The target is a NIPSNAP domain-containing protein from Streptomyces, and the sequence used here may represent just one domain of it.

Target sequence: MYLVHVHLRAHPRGHALPDWTAAAVAGRGAEFTGFEHVSVHRNPASGPTVGIFLRARSLEEAEAAAERLWRRSCSAHPSLRDWEFRSAEVPLIALEYHPWLAE

The site lay mainly along a helix running from Trp20 to Glu31, where small alanine and glycine residues sit among larger ones such as Arg28. It also took in Asp19, a nearby stretch from Phe35 to Val38, and Ala76 and His77. The binder was a nanobody of 116 residues, numbered sequentially along its chain rather than by an antibody scheme.

Starting nanobody: EVQLVESGGGQVETGGSLRLSCQASGSTSSIFTMAWFRQRPGKEREFVATIIVRNGRTTYGSSVKGRFTISRDNAKSTVYLQMNSLKPEDTAVYYCYADLKYGESWGQGTQVTVSS

Structure prediction before any mutation:
């Protein structure tokens, strides 16, 4: 099980991600083998983070899958493109229980 | 294009129950996820519950987990929200949401009022 952080740039006008973002990502995620869960951490000032929980064969595969899932969500919901993709990274604390798993 | 119509709202006493329905019509094969959101007076709209069409998986907001249940009628594009142990804090307009192949759709909302 990998937790991948999809780091996004802050919205140009400071808006938070839409409240439906997690639901939309989860819908697309169901098409991905190994997808388990998604959570959204809103931070309008520094940029939000989308946590994607995936079973994958490797860290690199998990990061690539998370980026693809985010891109498909943006294709379905063009307004999400206002939060520019920065990176998809497994954090150094991946062995600890992450707060996003509690939700 | 998908249209969503909510029903089942109303007034109920604290501790009571209500069941909301959301009927989807139109291009319903394009629906990936259905969900309920709510907006309390003076507050931002907040997530209540979601159900993924493909696999039936459900997720709940922390304030309603254990009290509310989202379900879907397999024969129809209809979702339900069973609301138990209602509290005054649950008073809100409840909105049905559908995540579509392209874009999203919202119902117009149904009022739920929980009296002391």
């Amino acid at each position: 099980m990998y937790l991948v952080h999809v780091h996004l740039r802050a919205h140009p006008r400071g808006h938070a991600l839409p409240d439906w973002t997690a639901a939309a990502v989860a819908g697309r995620g169901a098409e991905f083998t190994g997808f388990e869960h998604v959570s959204v951490h809103r931070n309008p000032a520094s940029g939000p983070t989308v946590g994607i929980f995936l079973r994958a064969r490797s860290l690199e595969e998990a990061e690539a899958a998370a980026e693809r899932l985010w891109r498909r969500s943006c294709s379905a919901h063009p307004s999400l493109r206002d939060w520019e993709f920065r990176s998809a990274e497994v954090p150094l604390i991946a062995l600890e229980y992450h707060p996003w798993l509690a939700e | 294009e998908v249209q969503l119509v909510e029903s089942g709202g109303g007034q109920v006493e604290t501790g009571g129950s209500l069941r909301l329905s959301c009927q989807a019509s139109g291009s319903t094969s394009s629906i990936f996820t259905m969900a309920w959101f709510r907006q309390r007076p003076g507050k931002e709209r907040e997530f209540v519950a979601t159900i993924i069409v493909r696999n039936g998986r459900t997720t709940y907001g922390s304030s309603v987990k254990g009290r509310f249940t989202i379900s879907r009628d397999n024969a129809k594009s209809t979702v339900y929200l069973q609301m138990n142990s209602l509290k005054p804090e649950d008073t809100a307009v409840y909105y049905c949401y559908a995540d579509l192949k392209y874009g999203e759709s919202w119902g117009q909302g149904t009022q739920v009022t929980v009296s002391s």

All structures and effects on binding described here were inferred by computation, and none was observed in an experiment. In the starting model, the nanobody's variable loops, CDR1, CDR2 and CDR3, all met the target, while its framework lay against target Asp19 and Trp20. Each step mutated the best design so far, called the current lead, and was judged against it.

## Step 1: Glu104→Thr

Glu104, in CDR3, rested against target Trp20 and His77 and hydrogen-bonded to the histidine. Replacing it with threonine left predicted binding about the same, and the current lead stayed in place. Thr104 only grazed His77, which suggests that the glutamate's contacts had brought little net benefit.

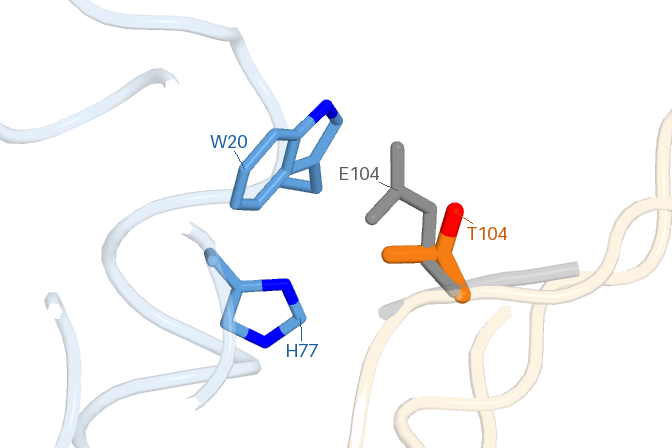
Glu104→Thr beside target Trp20 and His77, with the old side chain in gray, the new one in orange and target residues in blue. In every panel, a dashed line is a polar contact in that particular model; the discussion ignores those that don't recur across predictions.

## Step 2: Lys101→Gly

This mutation removed the side chain of CDR3 Lys101, whose backbone hydrogen-bonded to target Arg28. The calculation strongly disfavored it, and the variant could not be placed reliably on the target. Glycine can make the same backbone bond in principle, but its flexibility may have loosened the loop that presented it.

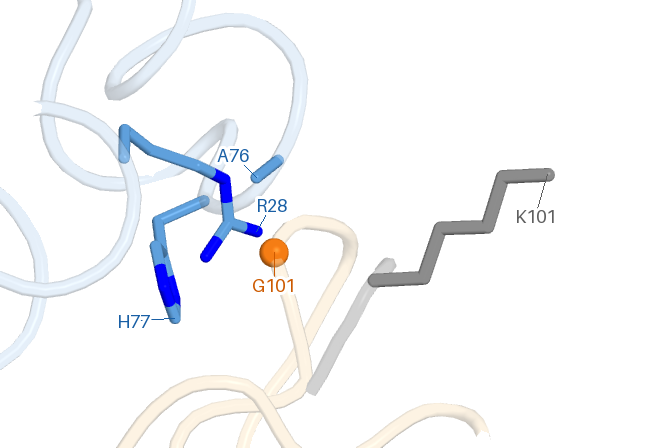
Lys101→Gly overlaid on the earlier design's pose, near target Arg28, Ala76 and His77.

## Step 3: Asp99→Glu

Asp99 of CDR3 touched target Ala24, formed a salt bridge with Arg28 and hydrogen-bonded to His77. Glutamate, with the same charge and one more methylene group, was predicted to destabilize the complex greatly. No dependable binding arrangement emerged. Charge alone was apparently insufficient, and the carboxylate probably needed aspartate's shorter reach to meet its partners.

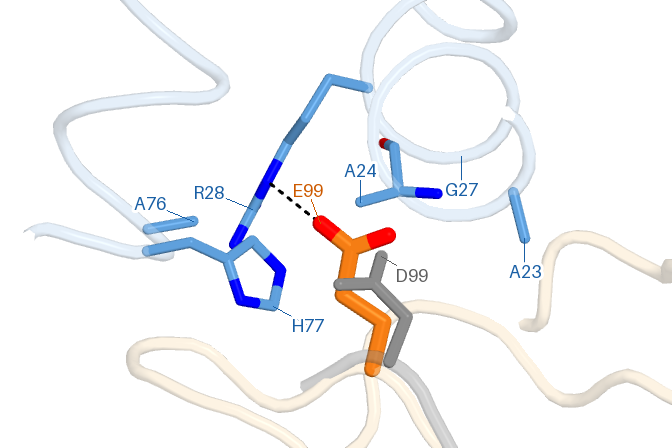
Asp99→Glu among target Ala23, Ala24, Gly27, Arg28, Ala76 and His77.

## Step 4: Leu100→Glu

Leu100, also in CDR3, hydrogen-bonded through its backbone to target Arg28. With glutamate there, the nanobody was predicted to bind far worse, and its position on the target became uncertain. An acid near an arginine can look attractive, but the leucine side chain may have been supporting the loop's own shape, a job glutamate would do poorly.

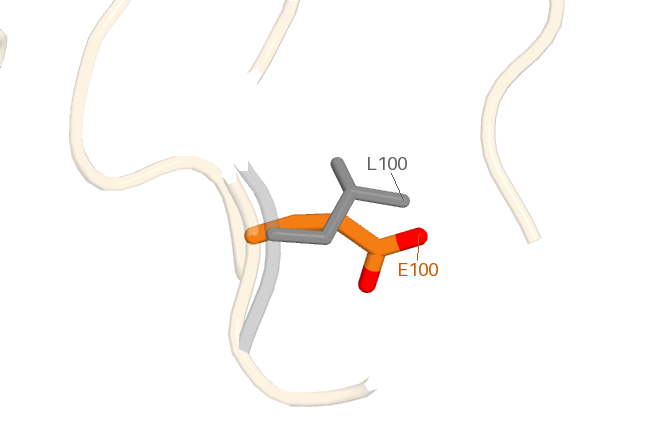
Leu100→Glu overlaid on the earlier pose, with no target residue near enough to draw.

## Step 5: Arg57→Asn

In CDR2, Arg57 made a salt bridge with target Glu36 and a hydrogen bond to that residue's backbone. The mutation to asparagine was heavily disfavored by the calculation. Without a trustworthy model of the complex, the cause remained open. One possibility is that asparagine, although a capable hydrogen-bond donor, was too short to reach the target strand.

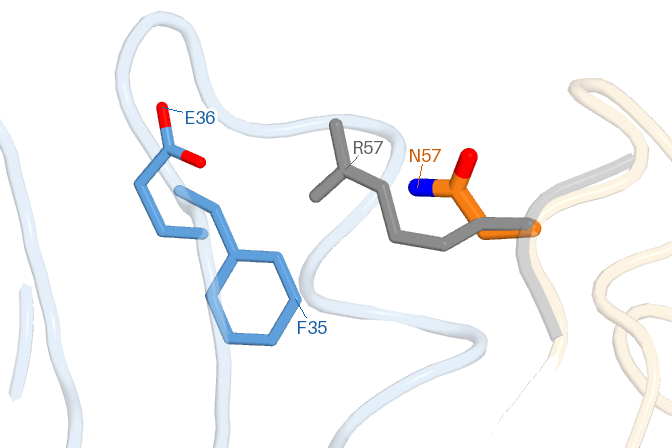
Arg57→Asn superimposed on the earlier pose, beside target Phe35 and Glu36.

## Step 6: Leu100→Phe

Leu100, with its backbone bond to target Arg28, was next exchanged for a larger, aromatic residue. A large destabilization was predicted, and no convincing bound structure was found. Since both glutamate and phenylalanine fared badly, the position seemed to need more than hydrophobicity, perhaps leucine's particular size and branching.

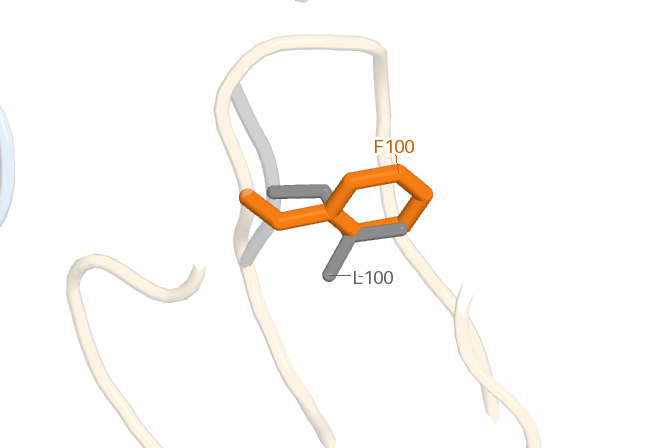
Leu100→Phe superimposed on the earlier pose, where no target residue lies close enough to be shown.

## Step 7: Tyr97→Asp

Tyr97, at the base of CDR3, lay against target Trp20. The aspartate variant was predicted to bind much worse, and its contacts could not be assigned with confidence. A small, charged group is a poor substitute for an aromatic ring beside tryptophan, so lost packing and the cost of burying a charge were both plausible causes.

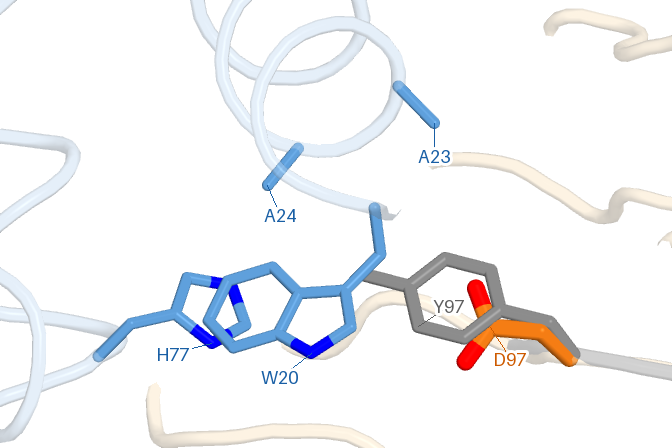
Tyr97→Asp placed on the earlier pose, with target Trp20, Ala23, Ala24 and His77.

## Step 8: Glu104→Gln

The current lead was still the starting design, with Glu104 touching target Trp20 and hydrogen-bonding to His77. Glutamine, similar in shape but neutral, was predicted to stabilize the complex and was carried forward.

Gln104 kept the packing against Trp20 but gave up the His77 contacts. Removing the charge may have made the side chain cheaper to bury beside the tryptophan. Threonine had also removed the charge but had lost that packing, which could explain why it only broke even.

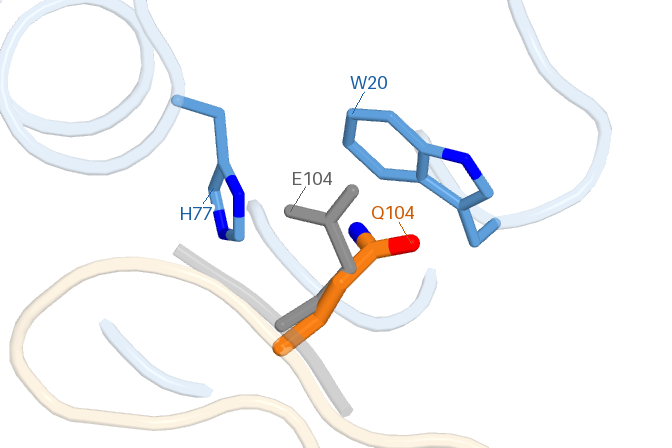
Glu104→Gln next to target Trp20 and His77.

## Step 9: Gly103→Asp

Gly103 joined CDR3 to target Ala76 through a hydrogen bond between their backbones. The calculation strongly disfavored aspartate here and gave no reliable placement for the variant. Where two backbones approach closely, a side chain may find no room, and glycine also permits bends that other residues adopt with difficulty.

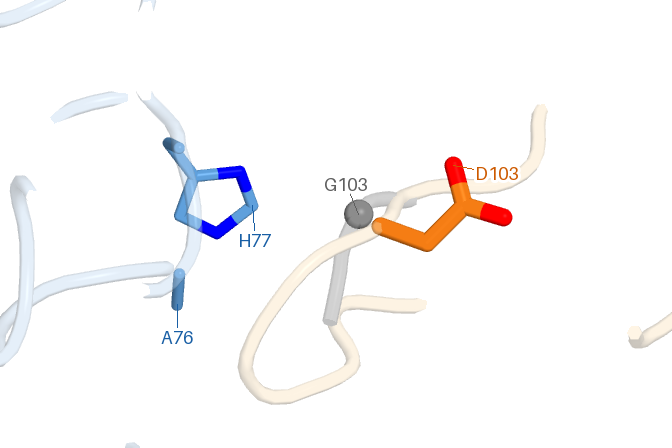
Gly103→Asp overlaid on the earlier pose, near target Ala76 and His77.

## Step 10: Phe32→Leu and Tyr102→Ile

Phe32 in CDR1 covered target Gly27, Arg28 and Glu31, while Tyr102 in CDR3 touched target Ala76. Mutated together, they gave a nanobody predicted to bind better, which became the current lead.

Leu32 still lay on Gly27 and Arg28 but no longer on Glu31, and Ile102 kept the contact with Ala76. Smaller aliphatic side chains may have fitted more comfortably, but the contacts did not explain the gain, and neither mutation could be credited alone.

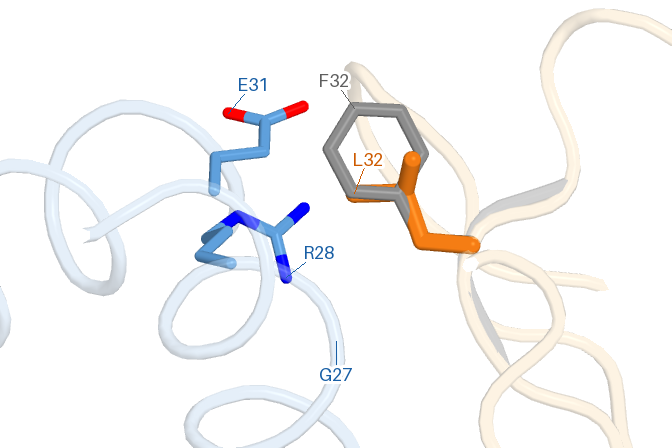
Phe32→Leu against target Gly27, Arg28 and Glu31.

## Step 11: Ile52→Tyr

Ile52 of CDR2 sat against target Ala26. Putting tyrosine there was predicted to destabilize the complex severely. Tyr52 kept Ala26 and also reached target Phe35, but nanobody Thr33 lost its packing on Ala23 and its hydrogen bonds to the backbone of Ala23 and Gly27. The bulky ring probably displaced CDR1 from the helix, costing more than the new contact repaid.

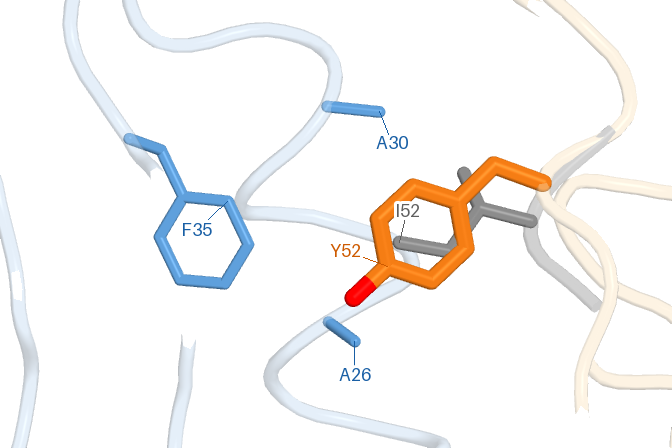
Ile52→Tyr with target Ala26, Ala30 and Phe35.

## Step 12: Leu32→Gln and Asp99→Tyr

Leu32 lay on target Gly27 and Arg28, and Asp99 engaged Ala24, Arg28 and His77. The double mutant was predicted to bind far worse and had no well-defined position on the target. Replacing the compact acid with a large ring was a likely cause, given step 3, although the more polar residue at position 32 could also have contributed.

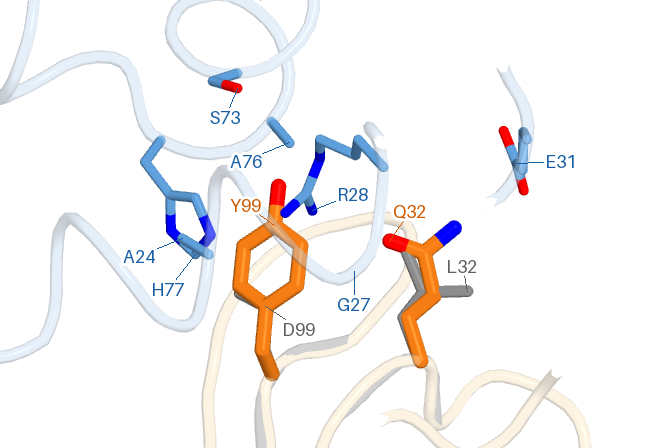
Leu32→Gln and Asp99→Tyr overlaid on the earlier pose, with target Ala24, Gly27, Arg28, Glu31, Ser73, Ala76 and His77.

## Step 13: Thr50→Tyr

Thr50, in CDR2, made only glancing contact with target Ala23. The calculation favored tyrosine, and the mutation joined Leu32, Ile102 and Gln104 in the current lead.

Tyr50 spread across target Ala22, Ala23 and Ala26. Alanines give a helix a low, nonpolar face that suits a flat ring, and this one probably filled space the threonine had left empty. The contrast with step 11 suggests that added bulk helped where there was a gap to fill.

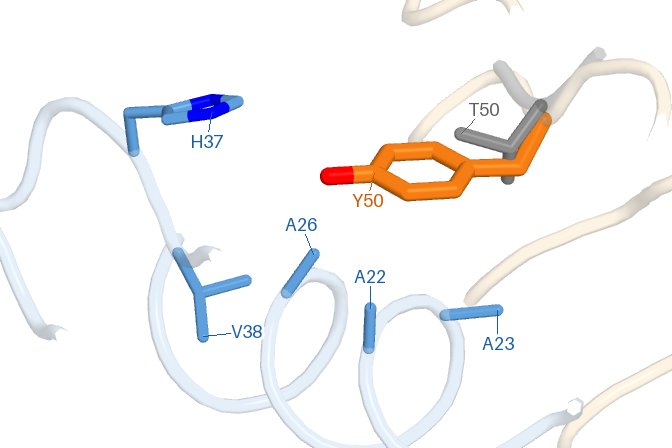
Thr50→Tyr beside target Ala22, Ala23, Ala26, His37 and Val38.

## Step 14: Gly103→Pro

Proline replaced Gly103, the backbone partner of target Ala76. The complex was predicted to be much less stable. Pro103 made no consistent contact with the target, and nanobody Gln104 came away from Trp20. In CDR2, Arg54 lost its hydrogen bond to the backbone of target Ala30 and its packing on Glu31. Proline lacks a backbone NH and restricts the chain's geometry, so it may have reshaped CDR3 and shifted the whole nanobody.

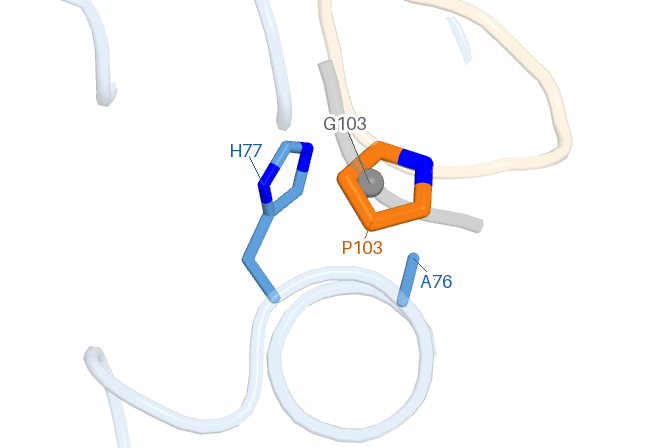
Gly103→Pro near target Ala76 and His77.

## Step 15: Thr59→Asn

Thr59 of CDR2 just brushed target His37. With asparagine, the nanobody was predicted to bind worse, so threonine stayed. Asn59 gained a hydrogen bond to the backbone of target Val38, while nanobody Arg54 lost its packing on Glu31. A new hydrogen bond often merely replaces one to water, and this one may have been worth less than the lost packing.

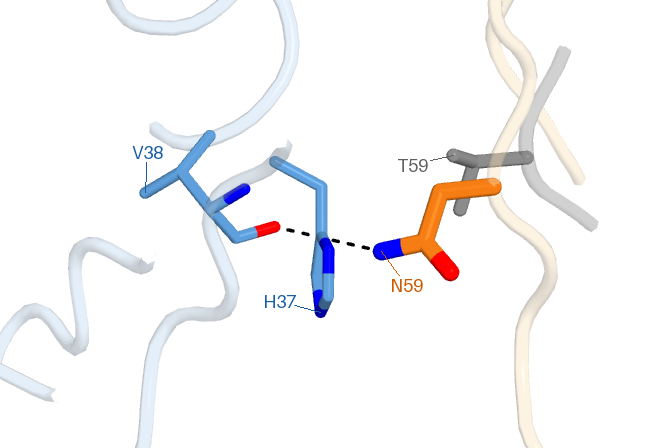
Thr59→Asn alongside target His37 and Val38.

## Step 16: Tyr97→Pro

Tyr97, whose ring met target Trp20, was changed to proline. This was sharply disfavored by the calculation, which yielded no credible bound arrangement. Like aspartate earlier, proline removed the aromatic surface, and it may also have distorted the strand leading into CDR3.

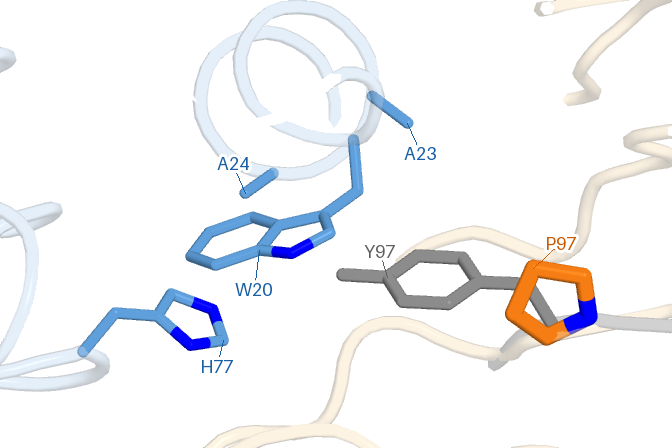
Tyr97→Pro superimposed on the earlier pose, with target Trp20, Ala23, Ala24 and His77.

## Step 17: Tyr97→Trp and Asp99→His

This step altered both Tyr97, against target Trp20, and Asp99, in contact with Ala24, Arg28 and His77. Together the mutations were predicted to destabilize the complex greatly.

Trp97 touched Ala23 and Ala24 as well as Trp20. His99 packed against Ala24 and His77, hydrogen-bonding to His77 and the Ala24 backbone. However, target Arg28 lost both its salt bridge and its bond to the backbone of nanobody Leu100. Nanobody Tyr50 also left Ala22, and Arg54 left Glu31. Disruption around Arg28 may have outweighed the new contacts, though the effects of the two mutations could not be separated.

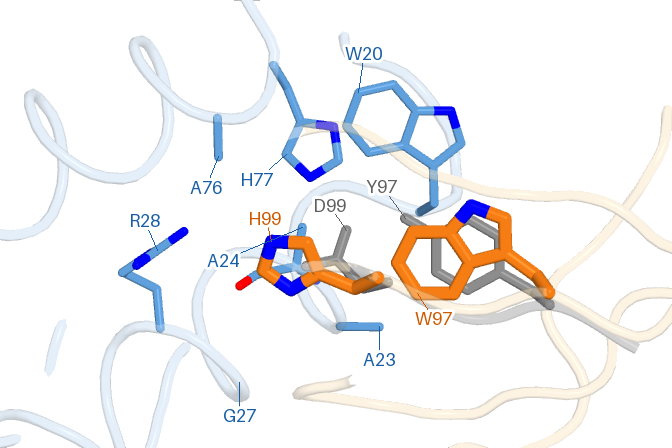
Tyr97→Trp and Asp99→His among target Trp20, Ala23, Ala24, Gly27, Arg28, Ala76 and His77.

## Step 18: Arg57→Gln

Glutamine replaced Arg57, which held target Glu36 by a salt bridge and a hydrogen bond to its backbone. The calculation was essentially indifferent, and the current lead kept arginine. Gln57 preserved the backbone bond without the salt bridge. Set beside the shorter asparagine of step 5, this suggests that reaching the target backbone mattered more than pairing the charges.

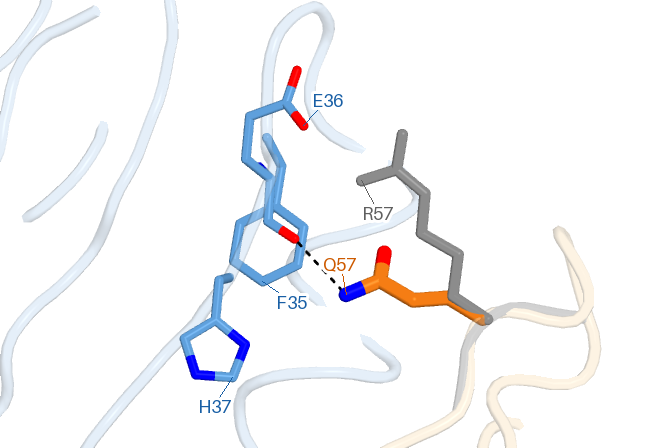
Arg57→Gln beside target Phe35, Glu36 and His37.

## Step 19: Leu32→Lys and Gly103→Leu

Leu32 rested on target Gly27 and Arg28, and Gly103 bonded to the backbone of Ala76. The variant carrying both mutations was predicted to bind much worse and was set aside.

Lys32 kept Gly27, lost Arg28 and formed a salt bridge with target Glu31. Nanobody Arg45 gained packing on Asp19, and Tyr50 packed against Val38 and bonded to its backbone, while Arg54 lost Glu31. Leu103 lacked the Ala76 bond and scarcely reached His77. The earlier results at position 103 made the loss of glycine the likelier cause, but Lys32 was never tested alone.

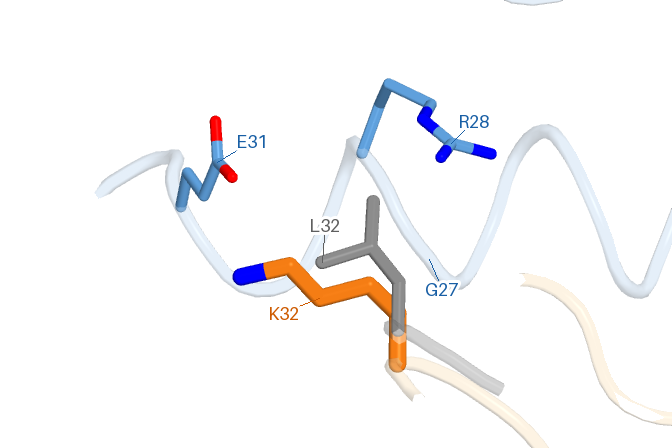
Leu32→Lys with target Gly27, Arg28 and Glu31.

## The resulting design

The best design overall was the one from step 13, carrying Phe32→Leu, Thr50→Tyr, Tyr102→Ile and Glu104→Gln. It was predicted to bind far better than the starting nanobody, and its interface was modelled with confidence.

Final nanobody: EVQLVESGGGQVETGGSLRLSCQASGSTSSILTMAWFRQRPGKEREFVAYIIVRNGRTTYGSSVKGRFTISRDNAKSTVYLQMNSLKPEDTAVYYCYADLKIGQSWGQGTQVTVSS

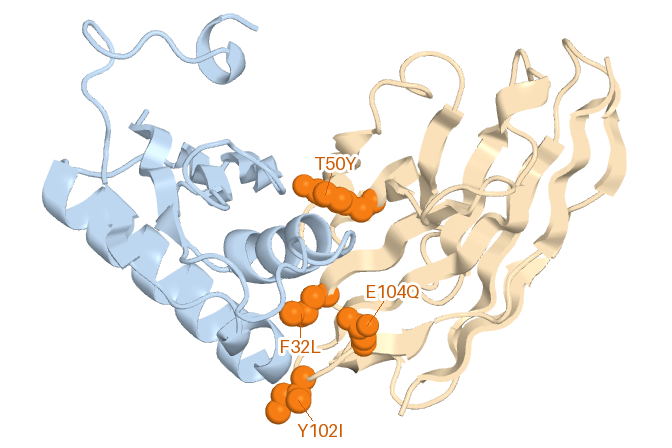
The whole final complex, with the target in pale blue, the nanobody in pale orange and side chains that differ from the start as orange spheres.

## What this target wants from a binder

The predictions favored a precisely shaped CDR3. A short acid, Asp99, linked target Arg28 and His77, the backbones of Leu100 and Lys101 held Arg28, and Gly103 met the backbone of Ala76. Around target Trp20, the favored design had an aromatic Tyr97 and a neutral Gln104 long enough to pack. Framework Phe37 and Trp106 also lay against Trp20, and Arg45 paired with target Asp19, although these residues were never varied.

Along the target helix, the calculation favored nonpolar surface matched to the available space: a broad ring at nanobody position 50, a compact isoleucine at 52 and, in combination with Ile102, a leucine at 32. This left Thr33 and Arg54 able to bond to the helix backbone. Position 57 appeared to need a donor long enough to reach the backbone of target Glu36, whether charged or neutral.

The predictions argued against lengthening Asp99, replacing Leu100 or Gly103, putting glycine at 101, removing the ring at 97 or crowding position 52. They also disfavored variants that gained new contacts while giving up established ones on the helix and around target Arg28.